# A minibinder against a PaaI family thioesterase

The starting design is a 70-residue minibinder that lays its last strands and a helix against a sheet of the target, a PaaI family thioesterase from Alphaproteobacteria. Every structure and binding outcome here comes from computation, not measurement.

Target sequence: MSVPPDRADRERPAPVPAPPPQGFVQLTGRGGYTTHNGPWYEKHDETGRLIRGFRVLPHHLNALGIIHGGLLSAFLDTTMGSAVWLATRRRAVTLRLQLDYLNNTRLNDWVEGVAECSGFDAEVAYVTARLYCRRHTLATGQGVFALLSPRRKD

Starting design: MVEIKKVYDKEKGQEVDRVETPLAILSVYVKGDNAVLERRYKNGAVSYFVFLKKHYDFALKFAQFLADNE

This is the structural model for those sequences.
Amino acid sequence: MSVPPDRADRERPAPVPAPPPQGFVQLTGRGGYTTHNGPWYEKHDETGRLIRGFRVLPHHLNALGIIHGGLLSAFLDTTMGSAVWLATRRRAVTLRLQLDYLNNTRLNDWVEGVAECSGFDAEVAYVTARLYCRRHTLATGQGVFALLSPRRKD
Amino acid sequence: MVEIKKVYDKEKGQEVDRVETPLAILSVYVKGDNAVLERRYKNGAVSYFVFLKKHYDFALKFAQFLADNE
Repeated sequence: MSVPPDRADRERPAPVPAPPPQGFVQLTGRGGYTTHNGPWYEKHDETGRLIRGFRVLPHHLNALGIIHGGLLSAFLDTTMGSAVWLATRRRAVTLRLQLDYLNNTRLNDWVEGVAECSGFDAEVAYVTARLYCRRHTLATGQGVFALLSPRRKD
Repeated sequence: MVEIKKVYDKEKGQEVDRVETPLAILSVYVKGDNAVLERRYKNGAVSYFVFLKKHYDFALKFAQFLADNE
């Protein structure tokens, strides 16, 4: 009875991706886009700075097998939005993003992002951000955010 | 931290704040009611990020960020 390797070999579970580095907590409650395109993580360093991160998974890749540029832009957008909140305590919506894509990443790489609000007035905030893997900068981002009025019931 | 310096740009007819990165020459200047961050890449491509004139200092912070990270 010579049965070729069967479907069980083909149905073997994919390898479990590496966990996030110590201190990172998964983002939850951030809406459908982040849930669908995650998991994304965050921590604060010793000085209180926000660091965002994610592990590159198959659904993050483009047809060339490298990380999708649109995913990087979305990750930076959410990181920048948090920097605006931390600086202004105002909710904000994105008006402009400009990114330079400097280096690629691959499956299972751990990507981190940081952002800083460069300044703001009553109506707009300006933000810079950097994505990196280990020591290499993957992308830089610059953004403008429109500041929303505070919520009335809060 | 790379130093942004004022230089006179003959083509623009004004002083600009300028710094060179490995990728591009960055210039910040006023044009009309705007502060403009110009990024001129080595291959000749140019991009612009436009600010309100009153936000000139924020444009300088963007230029410094690029100079420090690219």

On the binder's strands, R39 and Y41 engage target D100, while F49 covers a patch around target Q98 and V144. The binder's next loop brings K54 and H55 to target D121. Its helix then sets F58, F62, F65 and L66 across the sheet, near target Y126, T128 and Q142.

Each round mutates the parent, meaning the best design so far. All mutations are in the binder.

## The helix and the loop before it

Should I expect F62->S to leave binding to the target intact, or change it?

The prediction is a large change for the better. In mid-helix, F62 lies against target S118, Y126, V127, T128 and Q142, whereas serine hydrogen-bonds to target T128 and Q142. A small hydroxyl probably suits this polar patch better than a bulky ring. Elsewhere, binder L23 and Y41 gain packing, though K54 loses its salt bridge to target D121. This variant becomes the parent.

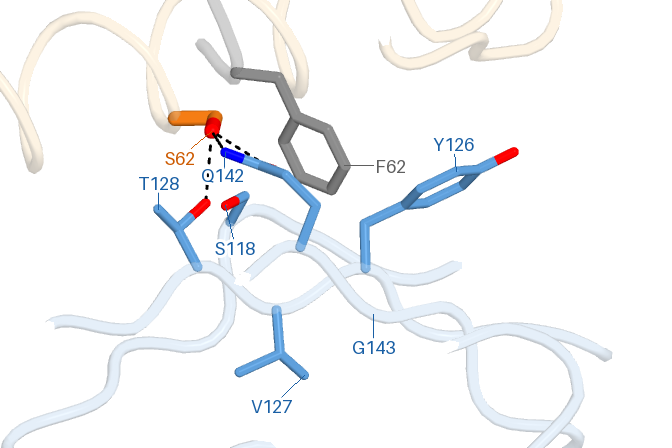
F62->S, with the old side chain gray, the new one orange, and target residues including Y126, T128 and Q142 blue. The close-ups each come from a single predicted structure, whose polar contacts are dashed; the discussion ignores those that don't recur across predictions.

Does the F58->H variant gain or lose affinity for the target?

It loses a great deal of predicted affinity. On the helix, F58 rests against target S118, G119, F120 and Y126. Histidine adds a hydrogen bond to the backbone of target S118 but gives up target F120, suggesting that this site prefers a nonpolar ring. The parent keeps F58.

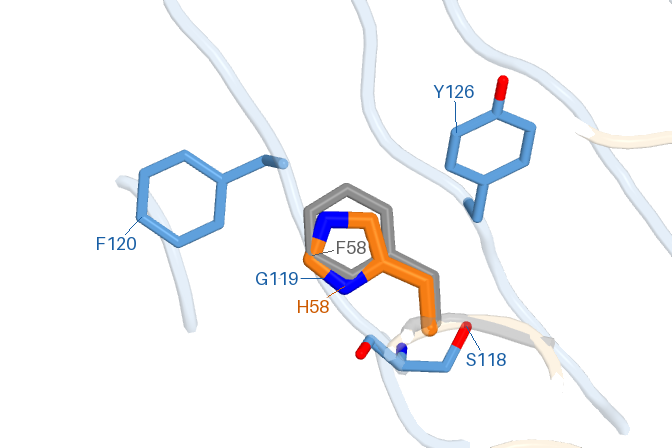
F58->H beside target S118, G119, F120 and Y126.

Would ordering H55->R + K61->L give me a better binder than I have now?

No, it is predicted to give a far worse one. Loop residue H55 hydrogen-bonds to target D121 and Y126 and leans on that tyrosine, while arginine only grazes the aspartate. On the helix, leucine meets target S118 as K61 does. The loop is the likelier culprit, but neither mutation is tested alone, and both are dropped.

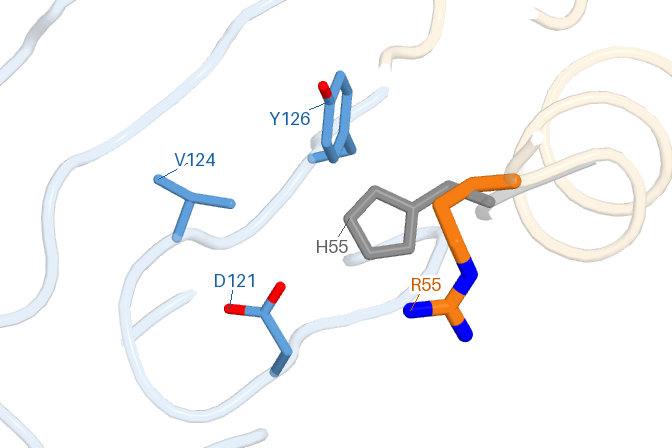
H55->R near target D121, V124 and Y126.

Should I expect Y48->W + F58->H to preserve binding, or change it?

Modelled binding changes greatly for the worse. Strand position 48 hydrogen-bonds to target Q98 through its backbone with either side chain. H58 again loses target F120, and since that mutation is so costly alone, it could explain the whole result. The parent stands.

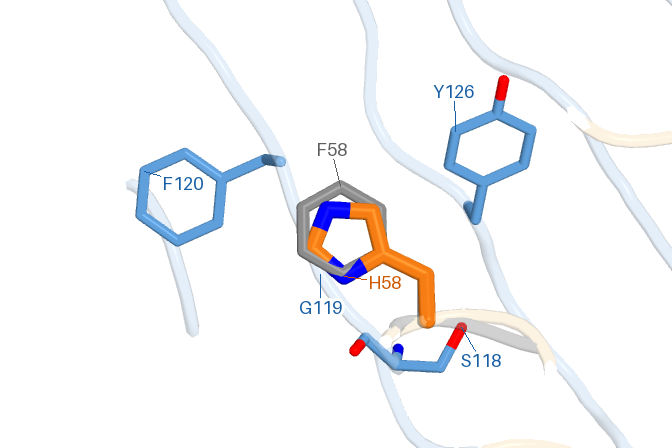
F58->H, from the paired mutations, among target S118, G119, F120 and Y126.

## The tail and the strands

Does the N69->Q variant gain or lose affinity?

Neither; computed affinity is about the same. In the tail after the helix, N69 hydrogen-bonds to target R49 and, through its backbone, to target R130. Glutamine keeps the backbone bond and trades the other for packing against target R130, apparently an even exchange. N69 stays.

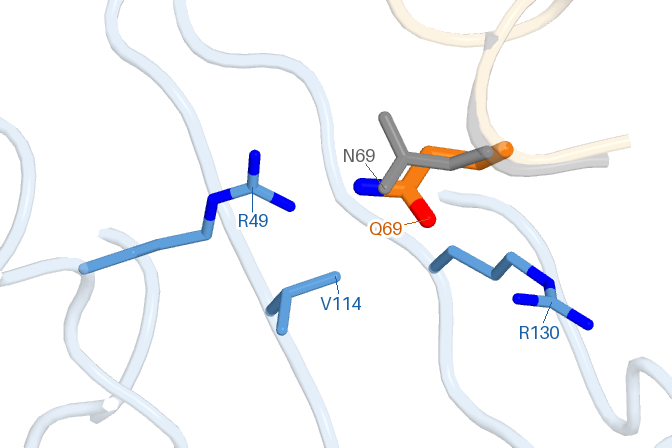
N69->Q near target R49, V114 and R130.

Would ordering V50->G + K61->M give me a better binder?

No, the predicted binder is equivalent. Strand position 50 reaches target R96 by a backbone hydrogen bond, which glycine also supplies. Methionine lies against target S118 as K61 does, so the lysine's charge seems dispensable. Neither mutation is kept.

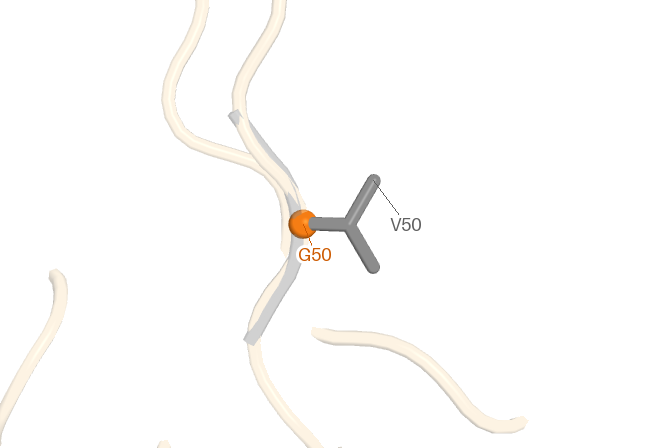
V50->G, with no target residue close enough to be drawn.

Should I expect R39->I + F51->R to leave binding intact, or change it?

Expect a change for the better. In this parent, strand residue R39 only brushes target D100 and T140, and isoleucine is similarly peripheral. On the next strand, arginine lies against target Y126 as F51 does. Binder H55 even loses its hydrogen bonds to target D121 and Y126, so the contacts do not explain the gain. Both mutations pass into the new parent.

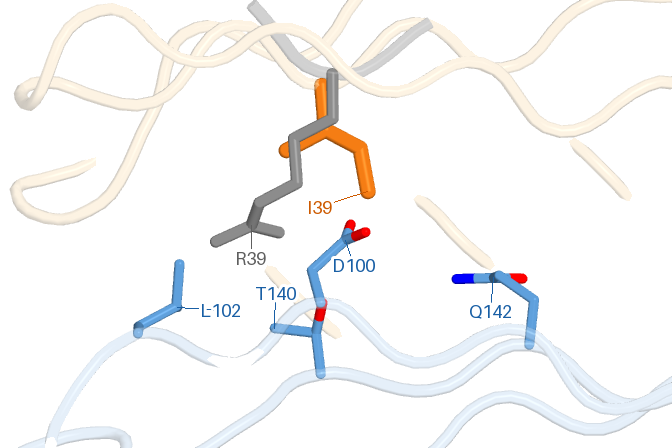
R39->I near target D100, L102, T140 and Q142.

Does the A45->L + L52->P variant gain or lose affinity?

It gains predicted affinity. Neither original strand residue has a steady contact with the target. L45 now reaches target D100, P52 skims target Y126, and binder H55 recovers its hydrogen bond to target D121. Leucine may cover more surface, and proline may steady the neighboring loop, but their shares cannot be separated. The pair is carried forward.

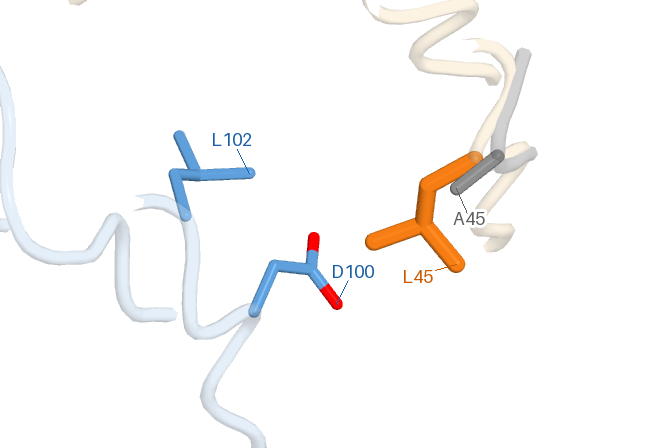
A45->L beside target D100 and L102.

Would ordering N69->E improve on the binder I have now?

No, it is modelled as an equivalent binder. Glutamate replaces the tail's hydrogen bond to target R49 with salt bridges to target R49 and R130, and keeps the backbone bond. The charges match, but at an exposed edge, competition from water may cancel the benefit. The parent is unchanged.

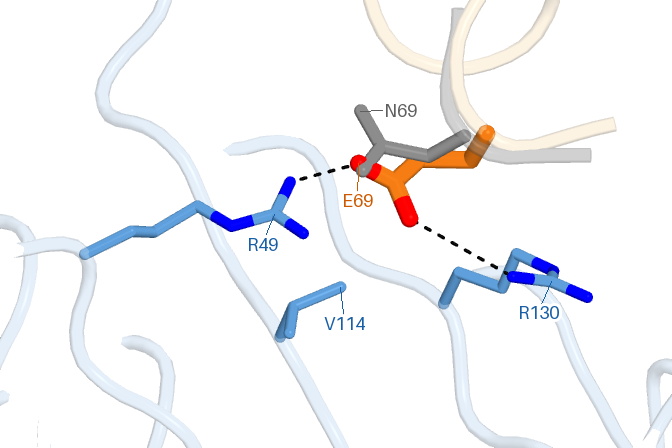
N69->E beside target R49, V114 and R130.

Should I expect R51->W to preserve binding, or alter it?

Predicted binding stays intact. Tryptophan keeps this strand's contact with target Y126 but lacks arginine's hydrogen bond to target Q142. Binder H55 also lets go of target D121, and binder F49 of target Y126. Those contacts may matter little, or the larger ring may offset them. R51 remains.

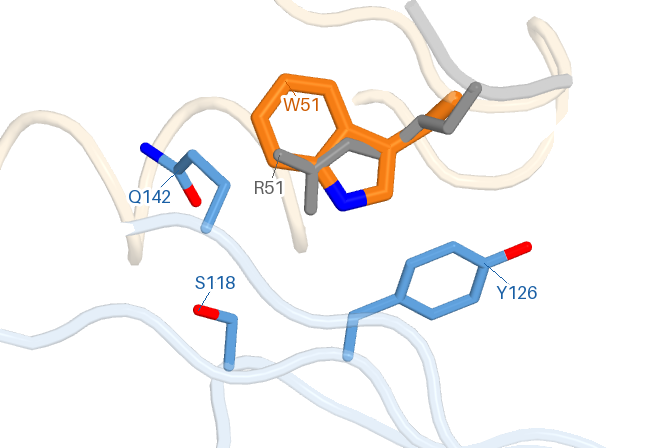
R51->W beside target S118, Y126 and Q142.

## Across the middle of the target's sheet

Does the S47->Y variant gain or lose affinity for the target?

It is predicted to lose affinity. Strand residue S47 hydrogen-bonds to target D100. Tyrosine merely rests against that aspartate, and binder L45 loses its own contact there. The ring probably holds its hydroxyl too far out and crowds the site. The parent keeps serine.

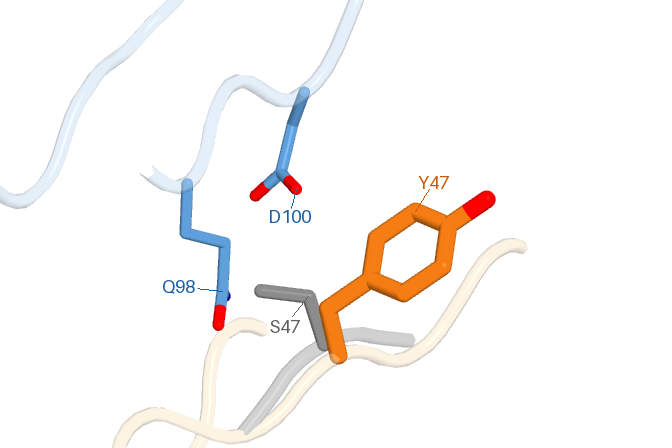
S47->Y beside target Q98 and D100.

Would ordering S47->N + L66->H give me a better binder?

No, the computed result is a worse binder. Asparagine keeps serine's hydrogen bond to target D100 and adds one to target Q98. On the helix, L66 sits against target T128 and T140, while histidine keeps the latter contact and hydrogen-bonds to target T128 and Q142. Extra bulk at 47 or the cost of burying polar groups might outweigh the new bonds, but the cause is not isolated. Both mutations are dropped.

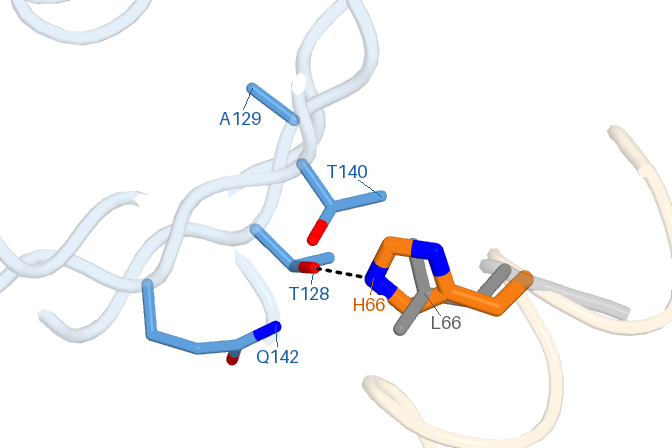
L66->H among target T128, A129, T140 and Q142.

Should I expect L26->I + R51->M to leave binding intact, or change it?

Expect it to remain intact. Strand position 26 has no steady target contact before or after. Methionine loses arginine's bond to target Q142 but, like tryptophan, still covers target Y126, which may be enough. Binder S62 also shifts a hydrogen bond from target Q142 to target S118. The parent stands.

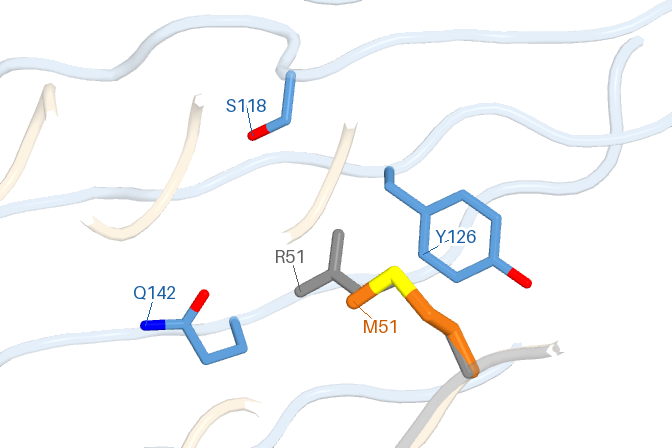
R51->M near target S118, Y126 and Q142.

## The two ends of the helix

Does the H55->R + E70->D variant gain or lose affinity?

It loses modelled affinity. H55 contacts target D121 and Y126, and here arginine keeps both partners, even forming a salt bridge with the aspartate. At the tail's tip, either acid only grazes the target near R130. The contacts do not explain the loss. H55->R has now appeared in two unfavorable pairs, which casts suspicion on it without isolating it. Neither mutation is kept.

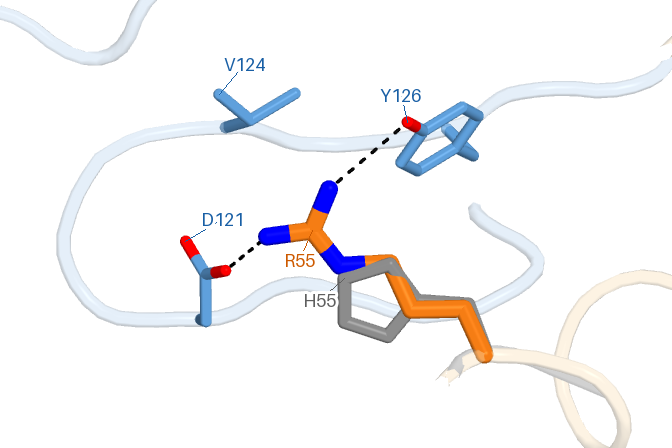
H55->R beside target D121, V124 and Y126.

Would ordering L66->H + N69->W give me a better binder than the parent?

No, the prediction is an equivalent one. Histidine keeps leucine's contact with target T140 and hydrogen-bonds to target T128 and R130, while binder S62 switches from target T128 and Q142 to target S118. Tryptophan gives up N69's hydrogen bonds to spread over target V114, R130 and Y132. Perhaps H66 is tolerated, which would implicate N47 in the earlier loss, or perhaps W69 compensates for it. The parent is retained.

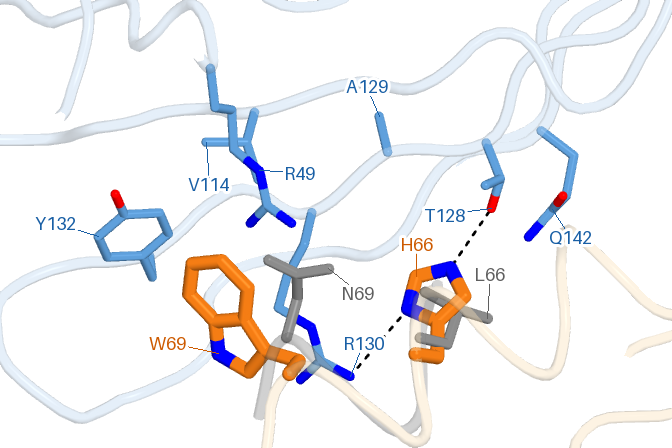
L66->H + N69->W with target residues including V114, T128, R130 and Y132.

Should I expect N69->Q to preserve binding in the current parent, or change it?

Computed binding is again preserved. Glutamine rests against target R130 without N69's hydrogen bonds, and binder E70 gains a salt bridge to that arginine. The tail seems to have several arrangements of similar worth. N69 stays.

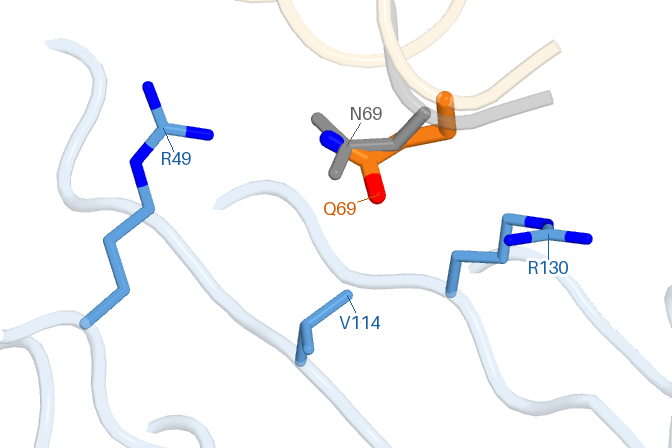
N69->Q in the current parent, near target R49, V114 and R130.

## The whole interface

The best design overall carries R39->I + A45->L + F51->R + L52->P + F62->S. It is predicted to bind far better than the start, and its interface is modelled with confidence.

Final design: MVEIKKVYDKEKGQEVDRVETPLAILSVYVKGDNAVLEIRYKNGLVSYFVRPKKHYDFALKSAQFLADNE

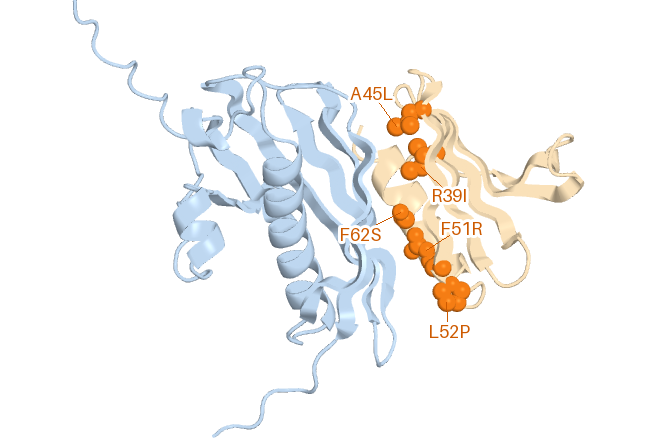
The final complex, with the target pale blue, the binder pale orange, and side chains that differ from the start as orange spheres.

On the binder's helix, the predictions favor a nonpolar ring at 58, against target F120 and Y126, and a small hydroxyl at 62, facing target T128 and Q142. On the strands, they favor serine at 47 beside target D100. Single mutations support each of these choices, whereas I39 with R51, and L45 with P52, are favored as pairs. Binder Y41, F49 and F65 also lie well within the interface, though no round varies them.

There is more latitude at binder positions 51, 61 and 69. Arginine, methionine and tryptophan at 51 all cover target Y126, lysine or methionine serves at 61, and 69 accepts an amide or an acid. The predictions argue against histidine at 58, phenylalanine at 62, tyrosine at 47 and, less certainly, arginine in place of H55. Overall, they favor matching each side chain's size and polarity to its patch of the target over simply adding hydrogen bonds or salt bridges.